# Fitting a three-helix minibinder to a DUF4939 domain

The surface this binder covers is a mostly helical face of a DUF4939 domain-containing protein from Laurasiatheria, where hydrophobic side chains lie among scattered charges. The structures and outcomes here are all computed, not measured.

Target sequence: MRGQVEGYIVKTLVRIERSRPIPFPETFDGDTDRLPEFIVQTGAYMLVDETLFSSDALKVTFLITRLTGPALQWVIPYIRKGSPLLNDYRGFLAEMKRVFGWVEDEDF

Starting binder, 71 residues: SPFDFVKKFLDENYDIYGDAALDRYDQIYDLRKSYVDIAKKNGKSQKEVDNVRKIFDIEVLMFAKSLMESQ

Structure prediction before any mutation:
Amino acid sequence: MRGQVEGYIVKTLVRIERSRPIPFPETFDGDTDRLPEFIVQTGAYMLVDETLFSSDALKVTFLITRLTGPALQWVIPYIRKGSPLLNDYRGFLAEMKRVFGWVEDEDF
Amino acid sequence: SPFDFVKKFLDENYDIYGDAALDRYDQIYDLRKSYVDIAKKNGKSQKEVDNVRKIFDIEVLMFAKSLMESQ
Repeated sequence: MRGQVEGYIVKTLVRIERSRPIPFPETFDGDTDRLPEFIVQTGAYMLVDETLFSSDALKVTFLITRLTGPALQWVIPYIRKGSPLLNDYRGFLAEMKRVFGWVEDEDF
Repeated sequence: SPFDFVKKFLDENYDIYGDAALDRYDQIYDLRKSYVDIAKKNGKSQKEVDNVRKIFDIEVLMFAKSLMESQ
């Protein structure tokens, strides 16, 4: 288990996360019940590293790295087509809420 | 590079993690390629392209770490 390659991976991660950071956000697979938690976790993580997450495009990139399963499959057409949402963090979140069943607005 | 080391880790531990882990690695790898291409197509600075790569380096390393912790 403590092979040369495993040692590199662990040491490199320690170097990247050199202080006790906010926990790395969990992945999202499209489970509607987990979408609010996903948005909060990813938002909090990005807030503490503004140098890395310096544009909406970088924020959306990070969100997409957290997607798996059906959620990842859903976003692939947007990436392939170069959707403007890839540069629009608030718009991308709104689209996720619509697709995965979060109630975005009250009808009144 | 982080991707080269994670690939080697998955190959050396194929009997533990199998094709499912390699499939996820390939997804992360292909996604990085797409995002670097998109950033360049949209005229993003080299610093922004470097930040895209950094995001994916973190992702692939965290993926490998999660596998190590799950056994």

The binder's first helix lies against the target's N-terminal helix, around Val5 and Ile9. Its second passes the target's Ile64, Leu72 and Ile79, and its third runs from the target's Leu52 and Leu58 across Phe24 to Leu13. Every swap is made in the binder, on the best design so far, which I call the template.

## 1. Leu61 to Asp

Leu61 to Asp leaves the binder's predicted hold about as it was. The leucine rests against the target's Ile9, Thr12 and Leu13, whereas aspartate finds no steady partner, and other hydrophobic contacts nearby lapse too. The contacts don't explain why this costs so little. The starting design remains the template.

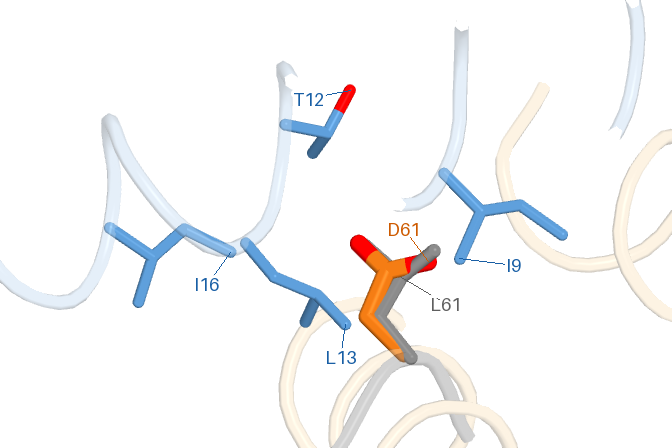
Leu61 to Asp beside the target's Ile9, Thr12, Leu13 and Ile16, with the old side chain gray, the new one orange and target residues blue. The close-ups each come from a single predicted structure, whose polar contacts are dashed; some don't hold up in repeat predictions, and the text doesn't count them.

## 2. Asn51 to Tyr, Val52 to Phe

The modeled complex suggests that Asn51 to Tyr with Val52 to Phe greatly loosens binding, and the binder cannot be placed reliably. Asn51 hydrogen-bonds to the target's Thr51 backbone and touches its Leu52 and Leu58, which Val52 also grazes. Two adjacent rings may crowd this end of helix 3.

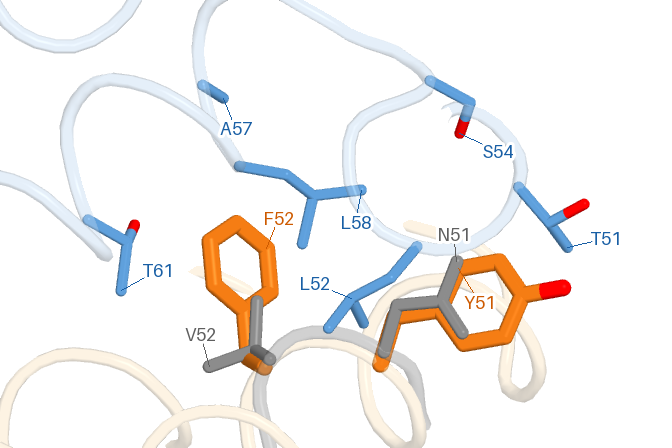
Asn51 to Tyr and Val52 to Phe near the target's Thr51, Leu52 and Leu58.

## 3. Phe5 to Lys

With Phe5 to Lys, engagement with the target likely intensifies. Both side chains lie against the target's Val5 and Tyr8. The binder's Phe9 picks up that valine, while Lys8 and Leu31 each lose a contact. Lysine can offer its hydrocarbon stem while keeping its charge in water, but the contacts give no clear reason for the gain. This becomes the template.

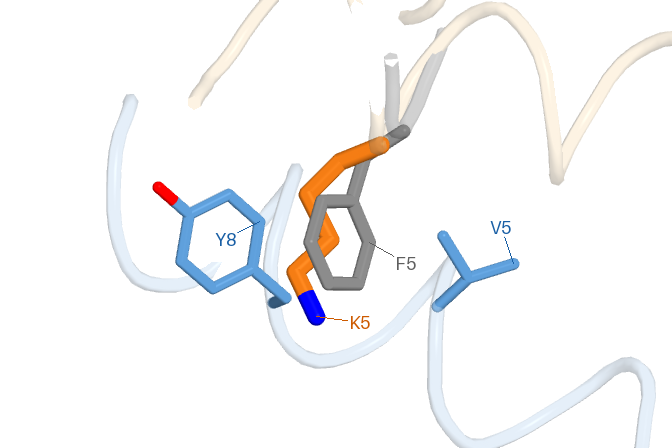
Phe5 to Lys against the target's Val5 and Tyr8.

## 4. Glu48 to Tyr, Met62 to Phe

For Glu48 to Tyr with Met62 to Phe, predicted affinity is higher than the template's. Tyr48 trades a hydrogen bond to the target's Ser55 for contact with its Ala57, keeping Leu58. The binder's Phe62 retains methionine's partners, the target's Leu13 and Phe24, and also reaches Ile16 and Glu17. Added packing plausibly outweighs the loss of several polar links, though neither ring can take sole credit. Both are carried forward.

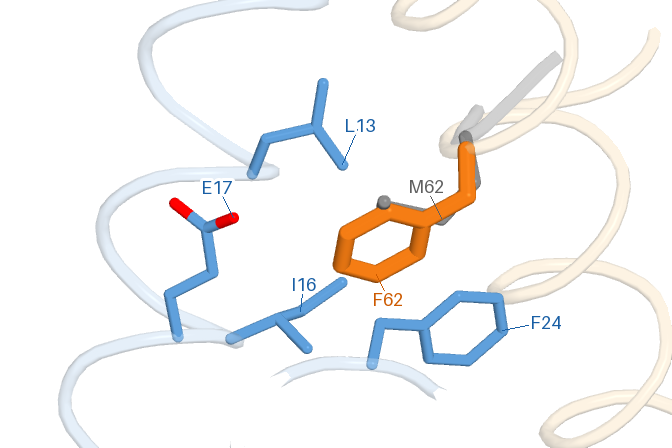
Met62 to Phe among the target's Leu13, Ile16, Glu17 and Phe24.

## 5. Lys8 to Arg, Glu59 to Gln

All told, the design with Lys8 to Arg and Glu59 to Gln is expected to bind much like the template. Arg8 settles on the target's Val5, which lysine only brushes. Gln59 replaces a salt bridge to the target's Arg66 with hydrogen bonds to that arginine and the Thr65 backbone, apparently an even trade. Neither swap is kept.

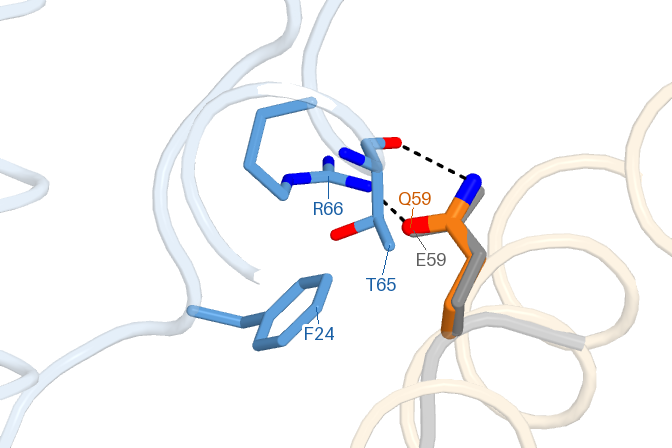
Glu59 to Gln beside the target's Phe24, Thr65 and Arg66.

## 6. Ile55 to Phe, Glu59 to Asn

Ile55 to Phe with Glu59 to Asn leaves the predicted hold far looser, with no dependable binding geometry. Ile55 nests among the target's Leu52, Phe53, Leu58, Thr61 and Phe62, where a ring may not fit. Asparagine may also be too short to reach the target's Arg66.

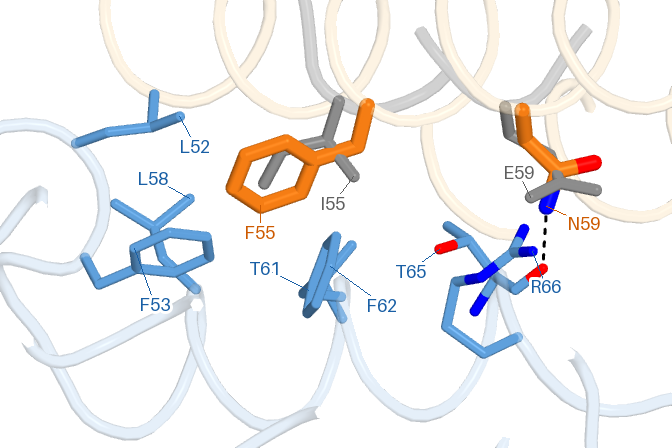
Ile55 to Phe and Glu59 to Asn, with the target's Leu52, Phe53, Leu58, Phe62 and Arg66.

## 7. Arg24 to His, Ile55 to Ala

Modeling suggests that Arg24 to His with Ile55 to Ala sharply weakens binding, and the binder's placement is uncertain. Arg24, on helix 2, hydrogen-bonds to the target's Leu67 backbone, a long reach for histidine. Alanine would leave much of the isoleucine's pocket empty. Either could be responsible.

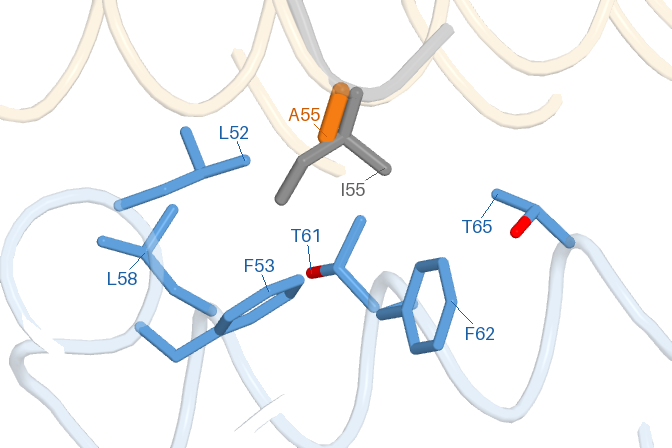
Ile55 to Ala among the target's Leu52, Phe53, Leu58, Thr61 and Phe62.

## 8. Glu12 to Lys, Asn51 to Tyr

Engagement likely fades with Glu12 to Lys and Asn51 to Tyr. Lys12 forms a salt bridge with the target's Glu6, and Tyr51 keeps asparagine's contacts with the target's Leu52 and Leu58. However, the binder's Asn13 loses a hydrogen bond to the target's Arg2. A positive charge may be unwelcome near that arginine, though the tyrosine could equally be at fault.

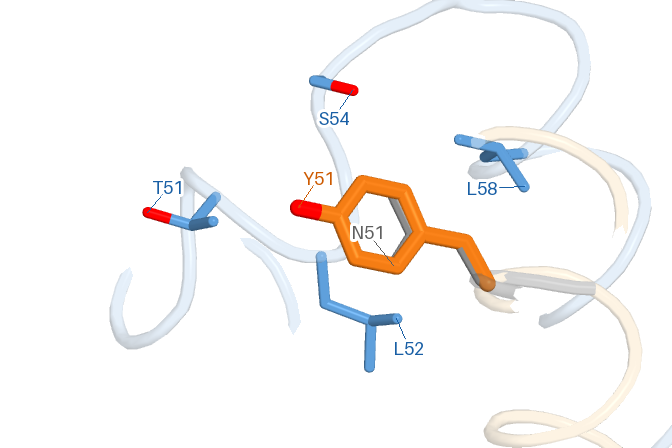
Asn51 to Tyr beside the target's Thr51, Leu52, Ser54 and Leu58.

## 9. Glu12 to Gln, Asn51 to Trp

Computed affinity is far lower with Glu12 to Gln and Asn51 to Trp, and no trustworthy complex emerges. Glu12 only skims the target's N-terminus, so I suspect the bulky indole, placed where asparagine meets the target's Leu52 and Leu58. Each design with a ring at 51 has fared poorly, although always with a second swap.

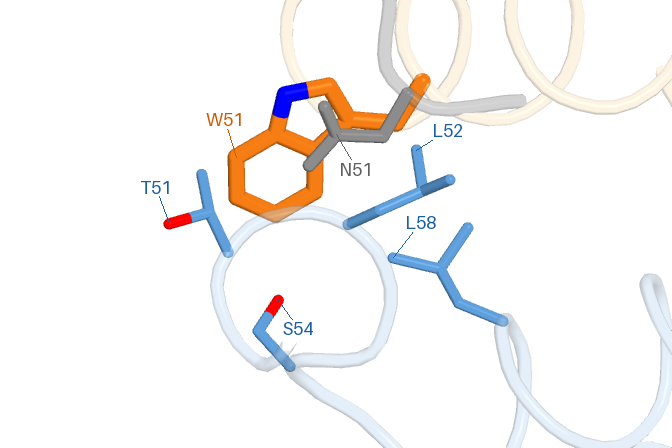
Asn51 to Trp near the target's Thr51, Leu52, Ser54 and Leu58.

## 10. Phe62 to Leu

The Phe62 to Leu design is predicted to bind much more weakly, without a convincing position on the target. The ring spans the target's Leu13, Ile16, Glu17 and Phe24. Leucine is also hydrophobic, so reach and shape probably matter here: it is shorter than both phenylalanine and the original methionine.

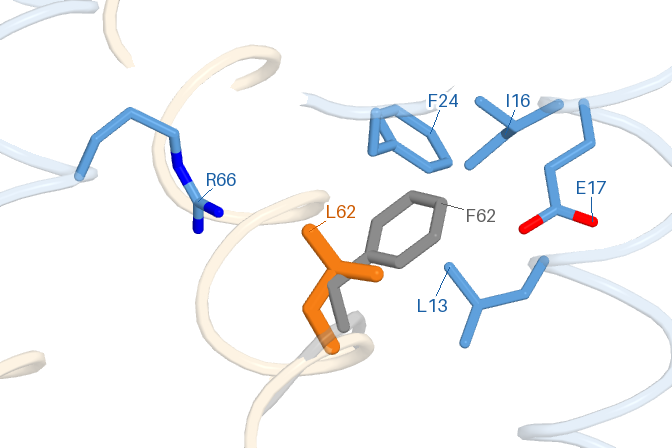
Phe62 to Leu facing the target's Leu13, Ile16, Glu17 and Phe24.

## 11. Glu59 to Gln, Lys65 to Val

Glu59 to Gln with Lys65 to Val leaves the modeled grip much looser. Gln59 hydrogen-bonds as in design 5, where it seemed harmless, so suspicion falls on the valine. It touches the target's Val10 and Leu13 but gives up lysine's salt bridge to the target's Glu17, and the binder's Phe62 loses that glutamate too. Valine also suits helices less well.

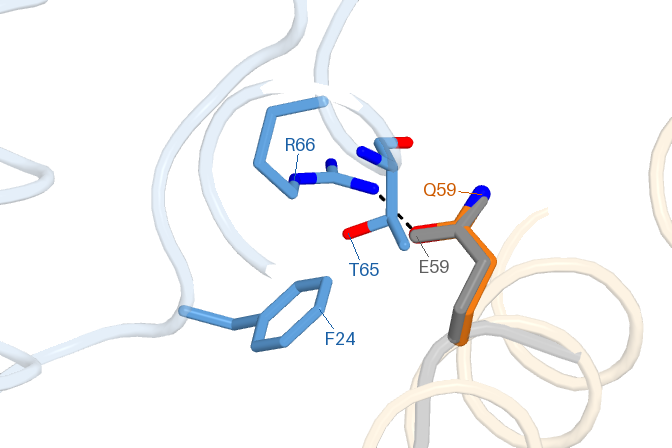
Glu59 to Gln near the target's Phe24, Thr65 and Arg66.

## 12. Glu12 to Tyr, Phe62 to Ile

The model indicates that Glu12 to Tyr with Phe62 to Ile loosens binding considerably. Tyr12 leans on the target's Val5. Ile62 keeps the target's Leu13 and Phe24 but misses Ile16 and Glu17, and the binder's Lys65 loses its salt bridge. As with leucine, a short branched side chain seems inadequate at 62, though the tyrosine may contribute.

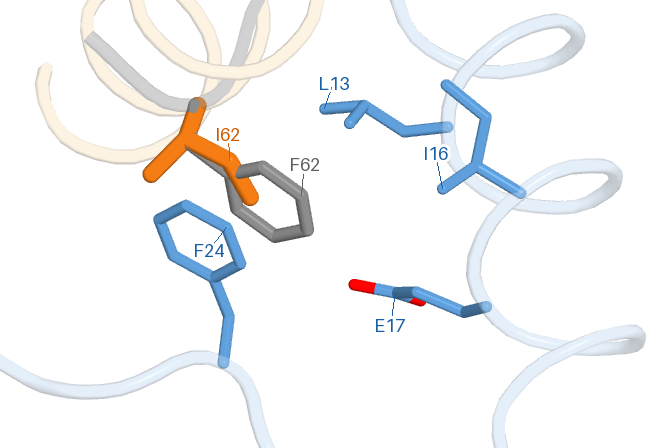
Phe62 to Ile among the target's Leu13, Ile16, Glu17 and Phe24.

## 13. Leu31 to Phe, Ile55 to Thr

With Leu31 to Phe and Ile55 to Thr, engagement likely falls steeply, and the modeled arrangement is unreliable. Leu31 has only glancing contact with the target's Leu72 and Ile79. Threonine branches like isoleucine, but is smaller and would bring a hydroxyl into a greasy pocket. That makes it the likelier cause, although a clash from Phe31 is possible.

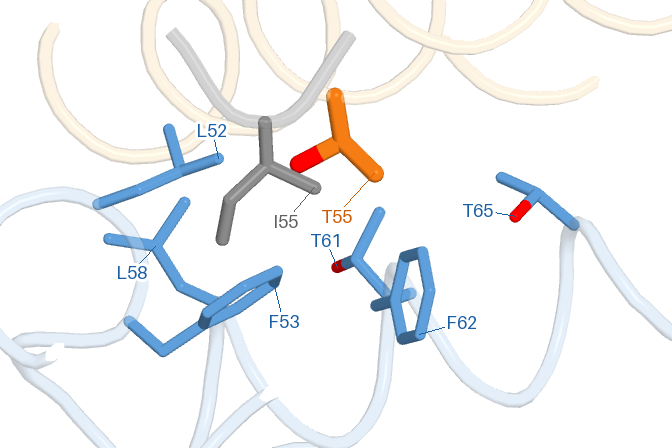
Ile55 to Thr among the target's Leu52, Phe53, Leu58, Thr61 and Phe62.

## 14. Pro2 to Thr, Phe56 to Gln

Predicted affinity stays similar with Pro2 to Thr and Phe56 to Gln. Position 2 grazes the target's Tyr8 either way. Gln56 gives up most of the ring's contact with the target's Thr61 and Thr65, and Glu59 loses its salt bridge. New contacts may compensate, including a hydrogen bond from the binder's Tyr35 to the target's Thr61. The template stands.

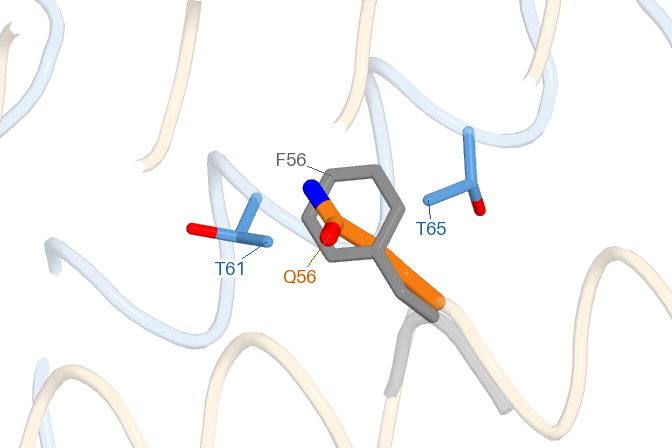
Phe56 to Gln beside the target's Thr61 and Thr65.

## 15. Arg24 to Tyr

On balance, the Arg24 to Tyr design is expected to bind more weakly. Arginine donates a hydrogen bond to the target's Leu67 backbone, while tyrosine merely brushes the neighboring Thr65 and Thr68. A long, flexible donor probably suits this loop better than a rigid ring.

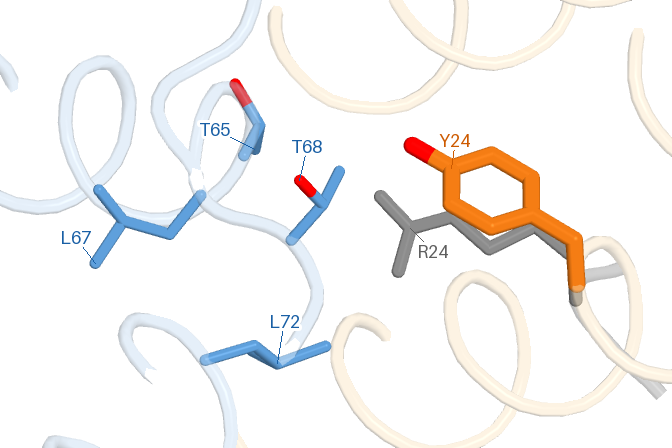
Arg24 to Tyr near the target's Thr65, Leu67, Thr68 and Leu72.

## 16. Ser34 to Asp, Tyr35 to Phe

Ser34 to Asp with Tyr35 to Phe leaves the predicted hold tighter. Asp34 just reaches the target's Ile79, and Phe35 adds the target's Ile64 to its contacts with Thr61 and Ile79. The binder's Leu31 settles against the target's Leu72, while its Glu12 and Asp15 engage the target's Arg2. Shedding the hydroxyl may help the ring seat between isoleucines, but the swaps cannot be separated. Both enter the template.

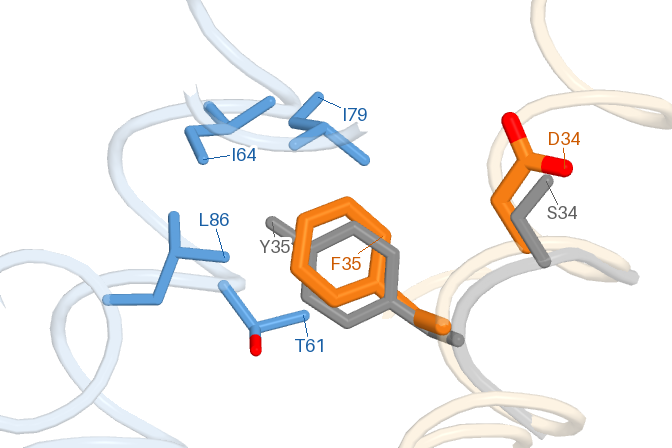
Ser34 to Asp and Tyr35 to Phe, with the target's Thr61, Ile64, Ile79 and Leu86.

## 17. Lys5 to Ala, Arg24 to Leu

The modeled complex points to looser binding for Lys5 to Ala with Arg24 to Leu. Ala5 keeps the target's Tyr8 and adds Ile9. Arg24 lies only lightly against the target's Leu67 loop in this template, and leucine makes no lasting contact. The binder's Leu31 and Ala64 also lose their partners. This fits a preference for arginine at 24, without clearing the alanine.

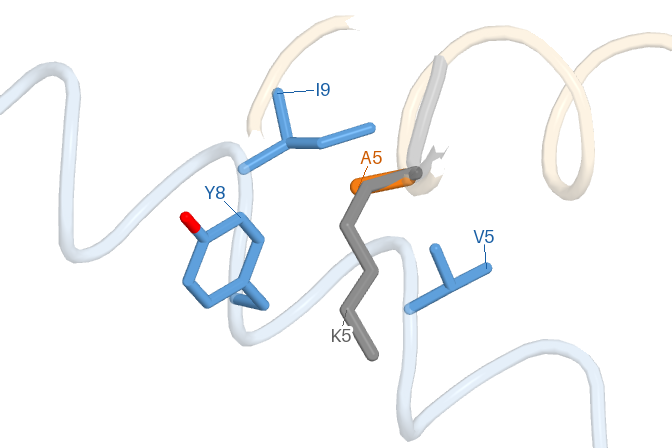
Lys5 to Ala beside the target's Val5, Tyr8 and Ile9.

## 18. Lys5 to Ala, Val6 to Arg

Engagement likely fades markedly with Lys5 to Ala and Val6 to Arg. Ala5 still touches the target's Tyr8, but Arg6 abandons valine's contact with the target's Ile9. The binder's links from Glu12 and Asp15 to the target's Arg2 vanish, and its Arg24 approaches the like-charged target Arg66. A long, charged side chain at 6 may unsettle helix 1, though alanine could share the blame.

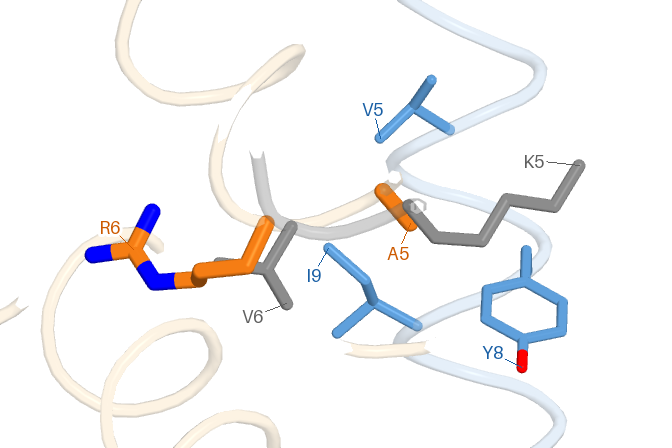
Lys5 to Ala and Val6 to Arg facing the target's Val5, Tyr8 and Ile9.

## 19. Glu59 to Gln

With Glu59 to Gln alone, computed affinity is similar to the template's. The salt bridge to the target's Arg66 goes, but glutamine stays against the target's Thr65 and hydrogen-bonds to its backbone. The charge seems dispensable, which strengthens the case against Val65 in design 11. The template keeps its glutamate.

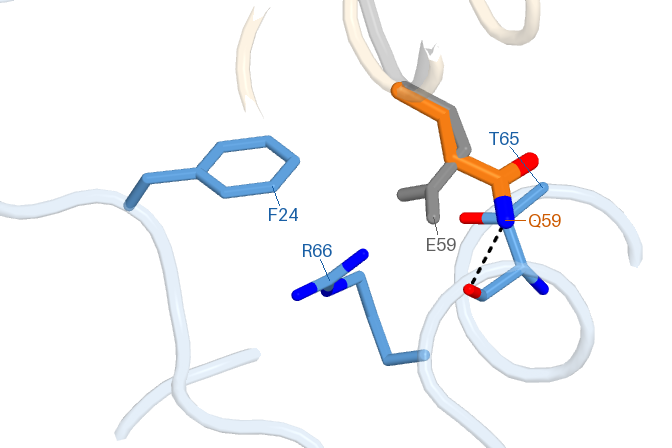
Glu59 to Gln alongside the target's Phe24, Thr65 and Arg66.

## The resulting binder

The best overall is design 16, which carries Phe5 to Lys, Ser34 to Asp, Tyr35 to Phe, Glu48 to Tyr and Met62 to Phe. It is predicted to bind far better than the start, with a confidently modeled interface.

Final binder: SPFDKVKKFLDENYDIYGDAALDRYDQIYDLRKDFVDIAKKNGKSQKYVDNVRKIFDIEVLFFAKSLMESQ

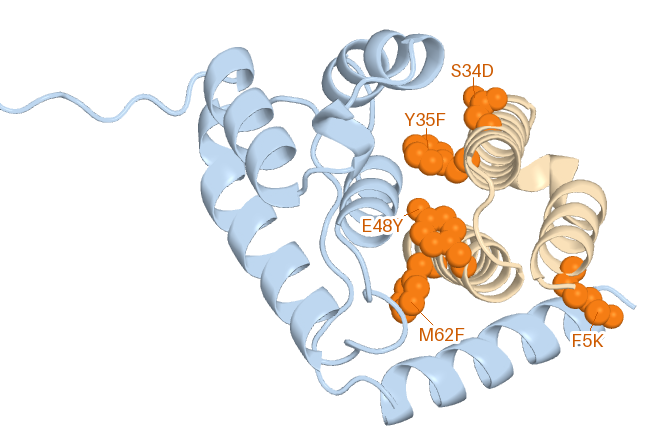
The whole final complex, with the target pale blue, the binder pale orange and side chains that differ from the start as orange spheres.

## What this target wants

The predictions favor a binder anchored by helix 3, with isoleucine at 55 in the pocket around the target's Phe53 and Leu58, and phenylalanine at 62 across the target's Leu13 and Phe24. Beside these they favor Lys65, paired with the target's Glu17, and Tyr48 against the target's Leu58. Glutamate and glutamine serve about equally at 59, while Leu61 and Phe56 appear replaceable despite their contacts.

On helix 2, they favor Arg24 and the Asp34 and Phe35 pair near the target's Ile79. On helix 1, they favor lysine over phenylalanine at 5, valine at 6 against the target's Ile9, and acidic residues near the target's Arg2.

They argue against leucine at 62 and tyrosine at 24, each tested alone. On the weaker evidence of paired swaps, they also discourage rings at 51, larger, smaller or polar replacements at 55, isoleucine at 62, valine at 65 and arginine at 6.